Scientist: One arginine on a helix of this target is surrounded by antibody residues. The target is an HTH rpiR-type domain-containing protein from Ramlibacter, possibly just one domain of it.

Its sequence is: MLDRIRSMGPRLPPAERRVGELALKDPAAFSRWPVSEIAKRSGVSTPTVVRFCRSLGYDGLTDLKERLARMTSTEPPHGR

The starting antibody Fv is: VH: EVQLVESGGGVVQPGRSLRLSCAASGFTFSDYNMHWVRQAPGRGLEWVAVIAYNGGFKHYVDSVKGRFTISRDNSKNTLYLQMNSLRAEDTAVYFCASMSGDGDDIRNYWGQGTLVTVSS VL: DIQMTQSPSSLSASVGDRVTITCRASQSFSSLLNWYQQKPGKAPNLLIFAASNLASGVPSRFSGSGSGTEFTLTISSLQPEDFAAYYCLQREFGVRTFGQGTRLEIK

Folding the sequences together gives this model.
């Protein structure tokens, strides 16, 4: 997730790039904020936040937020 | 009224190519990610590929990587799947879909599919 | 790679029955799991997204639950129009994977 945001960053439209920068700065908080708070903090419209998610191949903000929440969890499964 | 209409299916020999098209209407096509999903006769669904609303991101199931290319032309409201080096296991009905998962903007639009048969 | 195993492969039930369909992942992932219904000769239709969220226009008798490796679709009181195939779809790792499907037959 975060690596995709970083690698896609230069190719994102400028407004969507600002959303991406916010997500990289604080992924855990980003995952908890409603769409209106993300838009406000990024200086973009709420449709722009949704377009950011779609630029990364996700269907919408719910999809992205669930992935971010898992990645920022303090309880990773003990894997092999 | 939303419509997705696939075309370009047919019967071809292994190793040949086909190009599928999906004509979209009734919604702002350029706002949404688009998908291809296939279903072999009598079998289950298999997701094939996604393309971002602006074409800037593409992803594929491993079995088609390097052989299939998803693309779109937003000026024509059309989604494409270029299928090269076709194999018997690519035989399926191919659906184009808008598979939105957001709670406020749930999109669940599918075409009726186009049949691709790969046989000698 | 995540494998999705759906059970049962087929199921017979009567109108009014409670039906549960399970999808198991080969490894733990987020709640990025959808459920779809498909009637013969038709395209699939979204029922549940993100494991537990009911899609617009879907009857409330459908519900989803689960996390990690095990997810369930429940129909609380089976209706004649629920006679269909059902698929889960995982969406987390860029490669999306359907379960092999469950055929629900009314008896």
């Amino acid at each position: 997730m975060l690596d995709r945001i970083r690698s896609m960053g230069p190719r994102l439209p400028p407004a969507e790039r600002r959303v991406g920068e916010l997500a990289l700065k604080d992924p855990a908080a980003f995952s908890r904020w409603p769409v209106s708070e993300i838009a406000k903090r990024s200086g973009v419209s709420t449709p722009t936040v949704v377009r950011f998610c779609r630029s990364l191949g996700y269907d919408g903000l719910t999809d992205l937020k669930e992935r971010l929440a898992r990645m920022t969890s303090t309880e990773p499964p003990h894997g092999r | 009224e939303v419509q997705l209409v696939e075309s370009g299916g047919g019967v071809v020999q292994p190793g040949r190519s086909l190009r599928l098209s999906c004509a979209a209407s009734g919604f702002t096509f350029s706002d949404y990610n688009m998908h291809w999903v296939r279903q072999a006769p009598g079998r289950g669904l298999e997701w094939v590929a996604v393309i971002a609303y602006n074409g800037g991101f593409k992803h594929y199931v491993d079995s088609v990587k390097g052989r299939f290319t998803i693309s779109r032309d937003n000026s024509k409201n059309t989604l494409y799947l270029q299928m090269n080096s076709l194999r018997a296991e690519d035989t399926a009905v191919y659906f184009c879909a808008s598979m939105s998962g957001d709670g406020d903007d749930i999109r669940n639009y599918w075409g009726q599919g186009t049949l691709v048969t790969v046989s000698s | 790679d995540i494998q999705m195993t759906q059970s049962p492969s087929s199921l017979s039930a009567s109108v009014g029955d409670r039906v549960t369909i399970t999808c198991r992942a080969s490894q733990s992932f987020s709640s990025l799991l959808n459920w779809y219904q498909q009637k013969p000769g038709k395209a699939p239709n979204l029922l549940i997204f993100a494991a537990s969220n009911l899609a617009s226009g879907v009857p409330s008798r459908f519900s989803g639950s689960g996390s990690g490796t095990e997810f369930t679709l429940t129909i609380s009181s089976l209706q004649p129009e629920d006679f269909a195939a059902y698929y889960c779809l995982q969406r987390e790792f860029g490669v999306r994977t359907f379960g092999q499907g469950t055929r629900l037959e009314i008896k």

What holds that arginine?

Colleague: Arg54 forms a salt bridge with HC Asp105, hydrogen-bonds to HC Asp31 and HC Asn33, and lies against HC Tyr32 and HC Tyr53. HC and LC mark the antibody's heavy and light chains, each numbered sequentially; unmarked residues are the target's. Every structure and change in binding here comes from computation, with nothing measured. Each step modifies the template, the best design so far.

Scientist: What do HC Asn33→Glu and HC Tyr53→Leu do together?

Colleague: They are predicted to weaken binding greatly. HC Asn33 hydrogen-bonds to the backbones of Arg54 and Tyr58, while HC Tyr53 bonds to Glu16 and Ser55 and covers Arg51 and Arg54. Leucine cannot supply those side-chain bonds, but the variant has no reliable pose, and either substitution could be responsible.

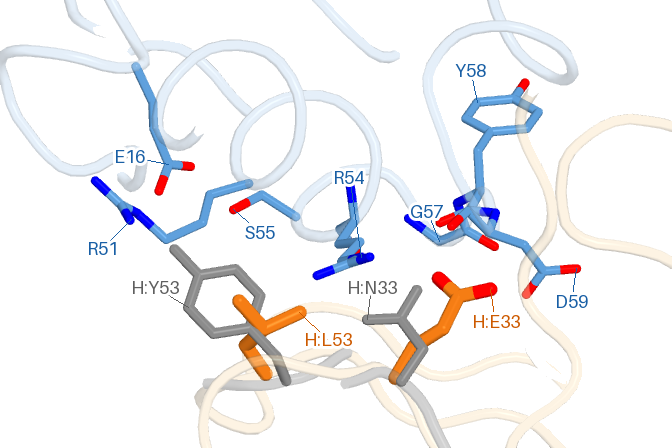
HC Asn33→Glu and HC Tyr53→Leu overlaid on the earlier pose near Glu16, Arg54, Ser55 and Tyr58, with old side chains gray, new ones orange and target residues blue. In every panel, a dashed line is a polar contact in that particular model; some don't hold up in repeat predictions, and the text doesn't count them.

Scientist: And HC Asp102→Glu?

Colleague: Predicted binding is about the same, so the template stays. The longer acid still rests on Gly60 but loses the hydrogen bond to the Leu61 backbone, which seems dispensable.

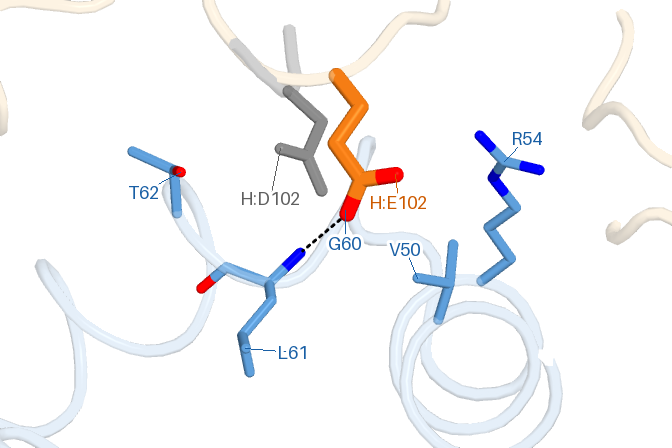
HC Asp102→Glu beside Gly60 and Leu61.

Scientist: How about LC Glu92→Tyr?

Colleague: That design is more likely to bind, by the model, and becomes the template. A salt bridge with Arg70 gives way to packing against Arg67. Elsewhere, HC Ser100 and the HC Gly101 backbone gain contacts with Asp59, so the benefit may come from how the whole interface settles.

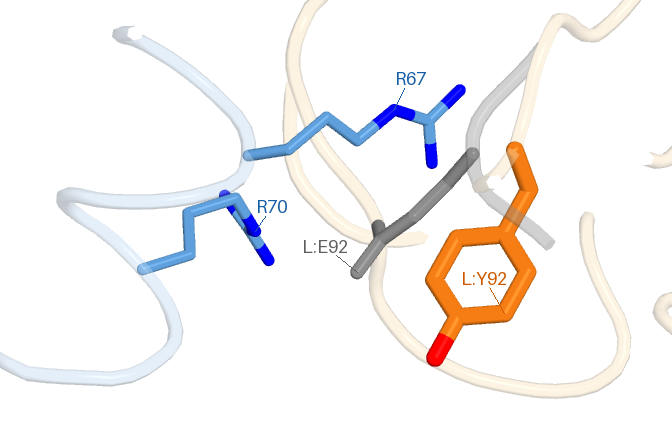
LC Glu92→Tyr with Arg67 and Arg70.

Scientist: What about HC Phe57→Tyr?

Colleague: It leaves predicted binding essentially unchanged and isn't kept. Both rings sit against Arg4, Met8, Leu56 and Gly57. The hydroxyl adds a hydrogen bond to Arg4, perhaps offset by the loss of backbone bonds from HC Gly101 to Asp59 and LC Phe29 to Arg70.

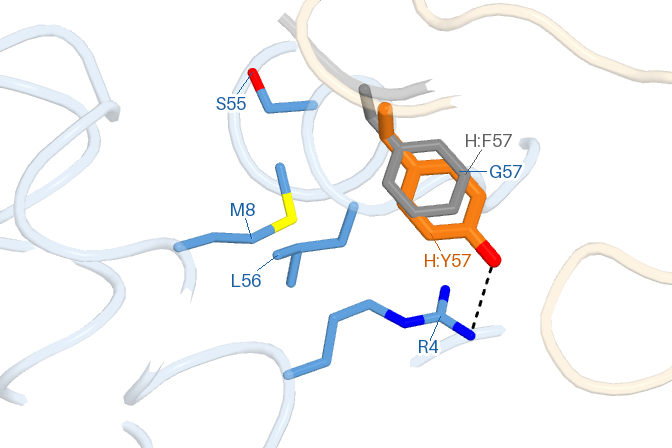
HC Phe57→Tyr among Arg4, Met8, Leu56 and Gly57.

Scientist: Next door, HC Gly56→Val?

Colleague: This is predicted to strengthen binding, and it carries forward. Glycine only grazes Met8, whereas valine packs against Met8 and Arg11, and its backbone hydrogen-bonds to Arg11. Covering that greasy surface probably outweighs the bonds lost at HC Asp102 and LC Phe29.

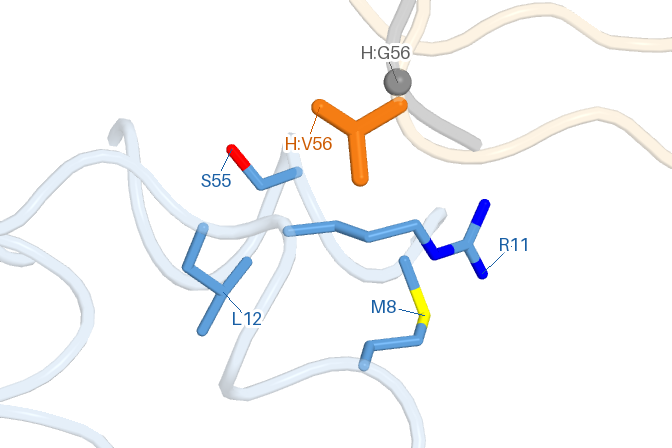
HC Gly56→Val next to Met8 and Arg11.

Scientist: And HC Ser100→Thr?

Colleague: The model sees no real difference, so serine stays. Either residue only brushes Asp59, and the extra methyl finds no new partner.

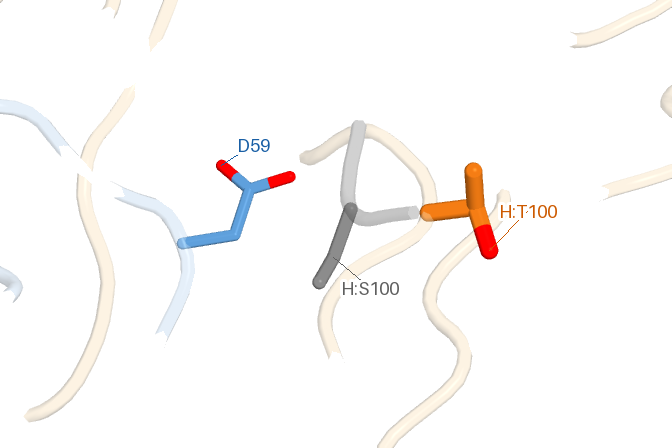
HC Ser100→Thr near Asp59.

Scientist: What happens with HC Ala52→Ser?

Colleague: Binding is predicted to hold steady, and alanine remains. Both small side chains fit against Ser55, with no hydrogen bond from the added hydroxyl. LC Leu32 loses contact with Asp63 at no evident cost.

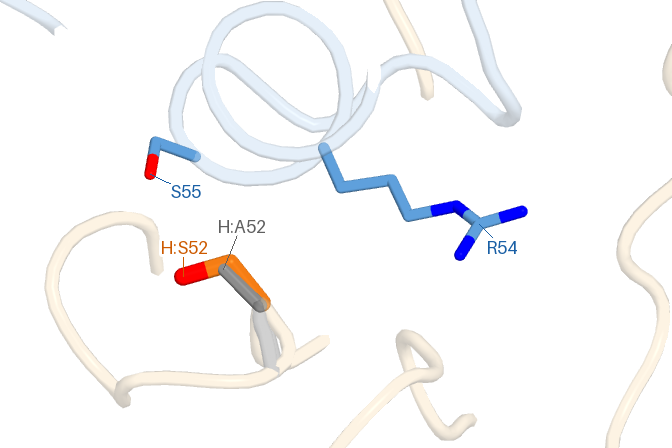
HC Ala52→Ser beside Arg54 and Ser55.

Scientist: And HC Gly101→Val?

Colleague: By the model, this one is more likely to bind, making it the new template. The contacts don't explain why: the backbone bond to Asp59 persists, and HC Asp102 loses contacts with Thr62 and Asp63. Valine may stiffen the loop, since glycine allows many more conformations.

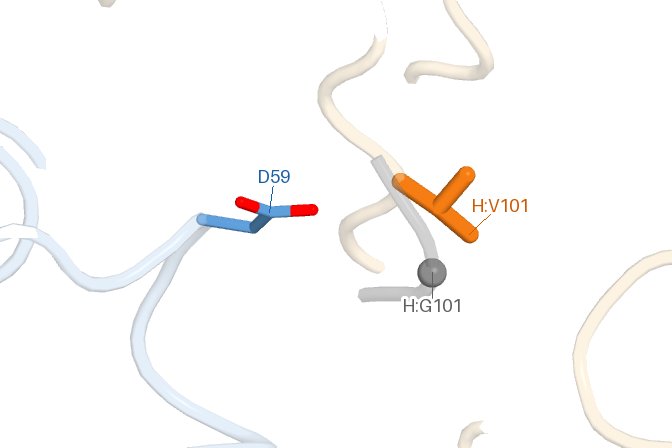
HC Gly101→Val with Asp59.

Scientist: What about HC Ala52→Gly with HC Ser100→Asp?

Colleague: The pair is far less likely to bind, by the model, and is dropped. Glycine gives up the packing on Ser55, and the new aspartate presses against the equally negative Asp59. HC Asn33 also loses its bond to Arg54, and HC Val56 leaves Met8. Repulsion and lost packing are both plausible causes.

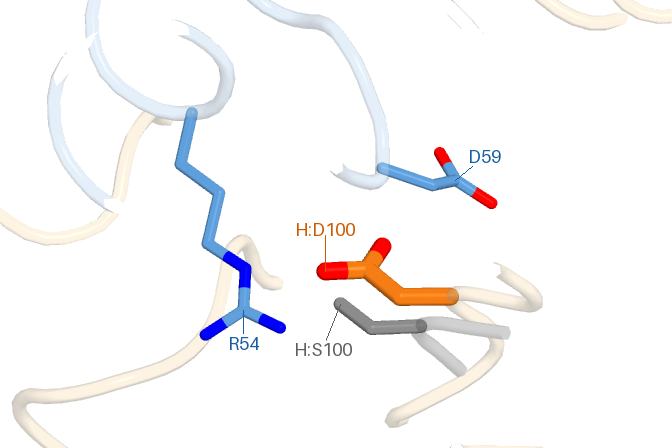
HC Ser100→Asp near Arg54 and Asp59.

Scientist: And HC Asn54→Gln?

Colleague: It is predicted to weaken binding, so asparagine stays. In the template, asparagine hydrogen-bonds to Ser55; glutamine, one carbon longer, scarcely touches it. The HC Val56 bond to Arg11 goes too, suggesting that the loop's fit depends on the shorter amide.

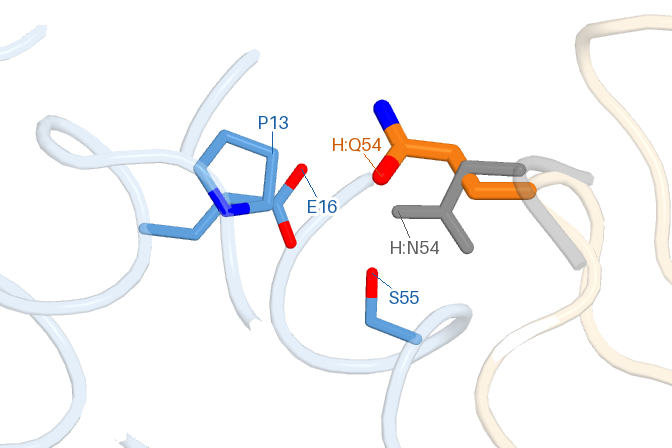
HC Asn54→Gln with Pro13, Glu16 and Ser55.

Scientist: What do LC Tyr92→Arg and LC Phe93→Thr do together?

Colleague: Predicted binding hardly moves, and neither is adopted. The tyrosine, by now only skimming Arg67, gives way to a positive charge beside it. Threonine trades phenylalanine's contacts with Met1, Arg4 and Arg67 for packing on Tyr58, while LC Gly94 gains a backbone bond to Gly57. These effects may cancel, but neither ring appears essential.

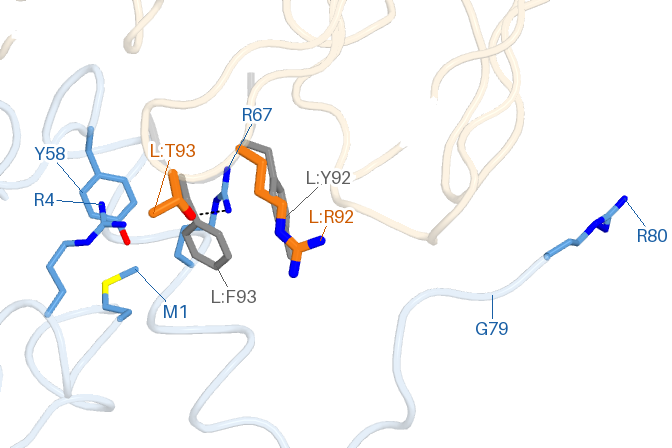
LC Tyr92→Arg and LC Phe93→Thr near Met1, Arg4, Tyr58 and Arg67.

Scientist: How about HC Tyr32→Asp with HC Phe57→Gln?

Colleague: Together they are predicted to weaken binding sharply, so the template stands. Aspartate replaces ring packing on Arg54 with a salt bridge, though HC Arg107 now also crowds that positive charge. Glutamine keeps Met8 and Leu56 but loses Arg4 and Gly57, and the HC Val56 bond to Arg11 disappears. Losing either ring, or both, could account for it.

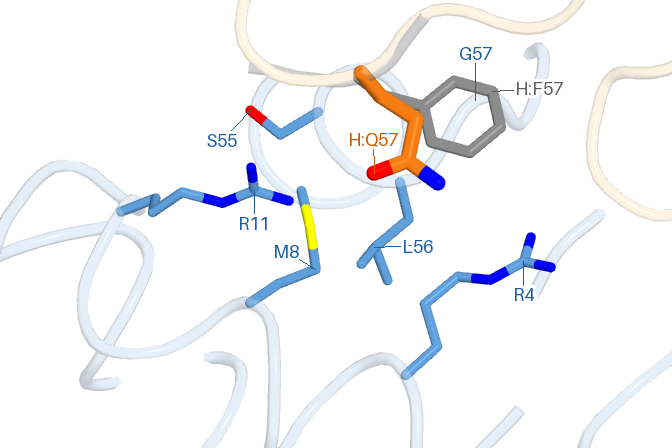
HC Phe57→Gln among Arg4, Met8, Leu56 and Gly57.

Scientist: And LC Ser30→Tyr?

Colleague: The design is about as likely to bind as before, by the model, and serine is retained. Tyrosine still contacts Glu66 but loses the hydrogen bond to it. New contacts from LC Leu32 to Arg67 and from HC Asp102 to Thr62 and Asp63 may compensate.

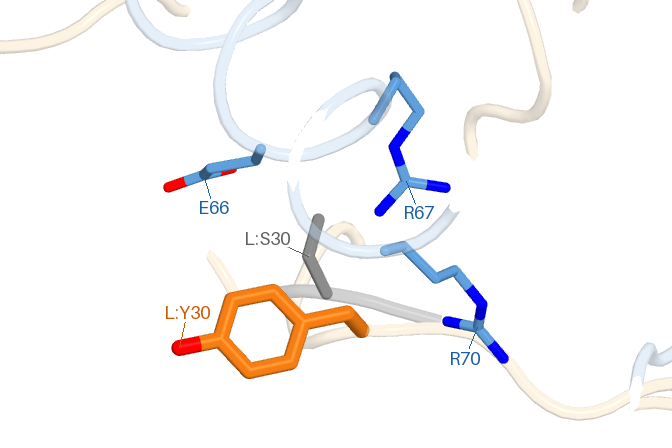
LC Ser30→Tyr beside Glu66, Arg67 and Arg70.

Scientist: What about HC Tyr53→Ser with HC Val56→Ala?

Colleague: That variant is less likely to bind, by the model, and is set aside. Serine loses the bond to Glu16 and most of the packing along Arg51, Arg54 and Ser55. Alanine loses Arg11 and hardly reaches Met8, while HC Asn33 shifts from Arg54 to Gly57. Both smaller side chains leave surface uncovered, so the cost can't be assigned to one.

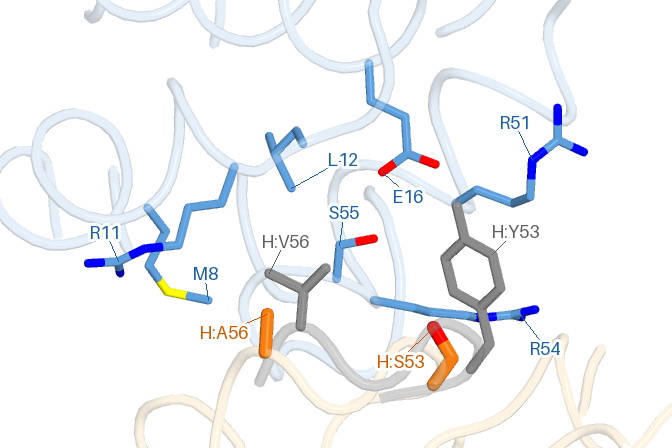
HC Tyr53→Ser and HC Val56→Ala with Met8, Arg11, Glu16, Arg51, Arg54 and Ser55.

Scientist: And HC Asn54→Trp?

Colleague: Binding is predicted to weaken severely, and asparagine again stays. Tryptophan reaches Pro13 and hydrogen-bonds to the Arg11 backbone. As with glutamine, though, the Ser55 bond and the HC Val56 bond to Arg11 both vanish. A larger residue here seems to disturb more than it adds.

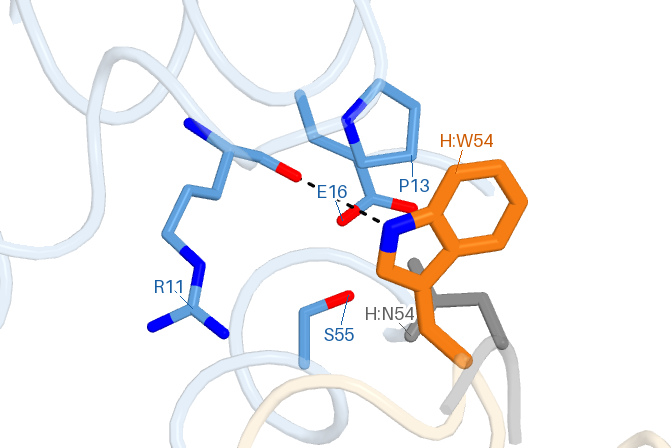
HC Asn54→Trp near Arg11, Pro13 and Ser55.

Scientist: What about HC Phe57→Tyr with HC Ser100→Val?

Colleague: The combination is predicted to strengthen binding, and both enter the template. Tyrosine keeps phenylalanine's packing partners, and valine lies against Asp59 as serine does. LC Leu32 and LC Arg91 gain contacts with Arg67, HC Asp102 bonds to the Asp63 backbone, and LC Ser30 loses its bond to Glu66. Tyrosine alone is neutral on an earlier template, which hints at valine, but no variant tests valine alone.

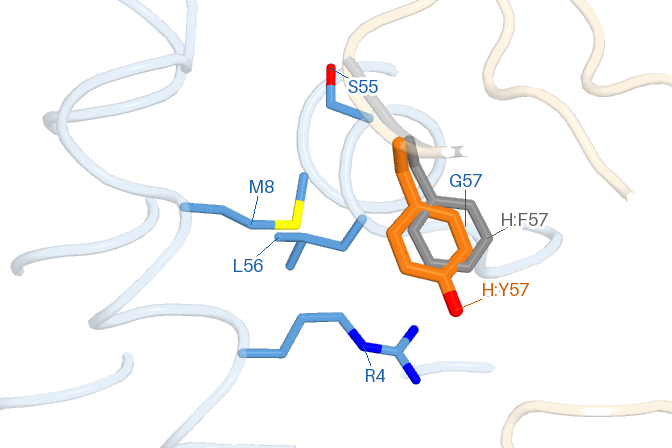
HC Phe57→Tyr against Arg4, Met8, Leu56 and Gly57.

Scientist: Which design is best overall?

Colleague: That latest template, which carries LC Glu92→Tyr, HC Gly56→Val, HC Phe57→Tyr, HC Ser100→Val and HC Gly101→Val. By the model, it is far more likely to bind than the starting design, and its interface is confidently predicted.

Its sequence is: VH: EVQLVESGGGVVQPGRSLRLSCAASGFTFSDYNMHWVRQAPGRGLEWVAVIAYNGVYKHYVDSVKGRFTISRDNSKNTLYLQMNSLRAEDTAVYFCASMVVDGDDIRNYWGQGTLVTVSS VL: DIQMTQSPSSLSASVGDRVTITCRASQSFSSLLNWYQQKPGKAPNLLIFAASNLASGVPSRFSGSGSGTEFTLTISSLQPEDFAAYYCLQRYFGVRTFGQGTRLEIK

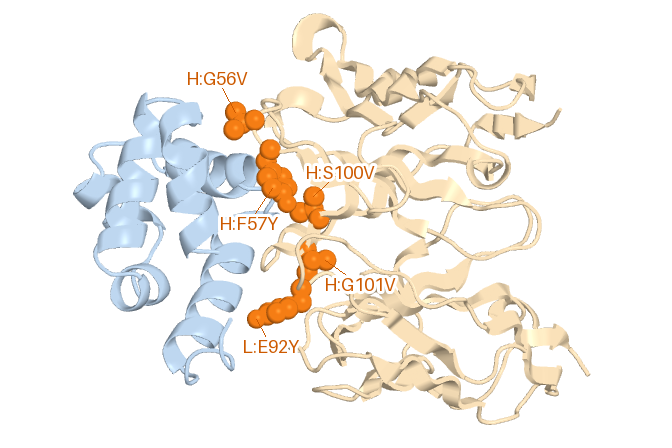
The whole final complex, with the target pale blue, the binder pale orange and side chains that differ from the start as orange spheres.

Scientist: So what does this target want from a binder?

Colleague: Around Arg54 and Ser55, the predictions favor keeping rings at HC 32 and HC 53, short amides at HC 33 and HC 54, alanine or serine at HC 52, and HC Asp105's salt bridge. Of these, only HC 52 and HC 54 are tested singly. The patch around Met8 suits valine at HC 56 and an aromatic ring at HC 57. Asp59 pairs with LC Arg91 and LC Arg96, and the predictions favor uncharged residues beside it, with valine at HC 100 and HC 101. At LC 92, tyrosine is preferred to glutamate, though the light-chain edge looks fairly tolerant.

They disfavor enlarging HC 54 and, on evidence from paired substitutions, putting an acid beside Asp59 or removing the heavy-chain rings at the interface. An added salt bridge or hydrogen bond is no guarantee of better predicted binding when neighboring contacts are lost.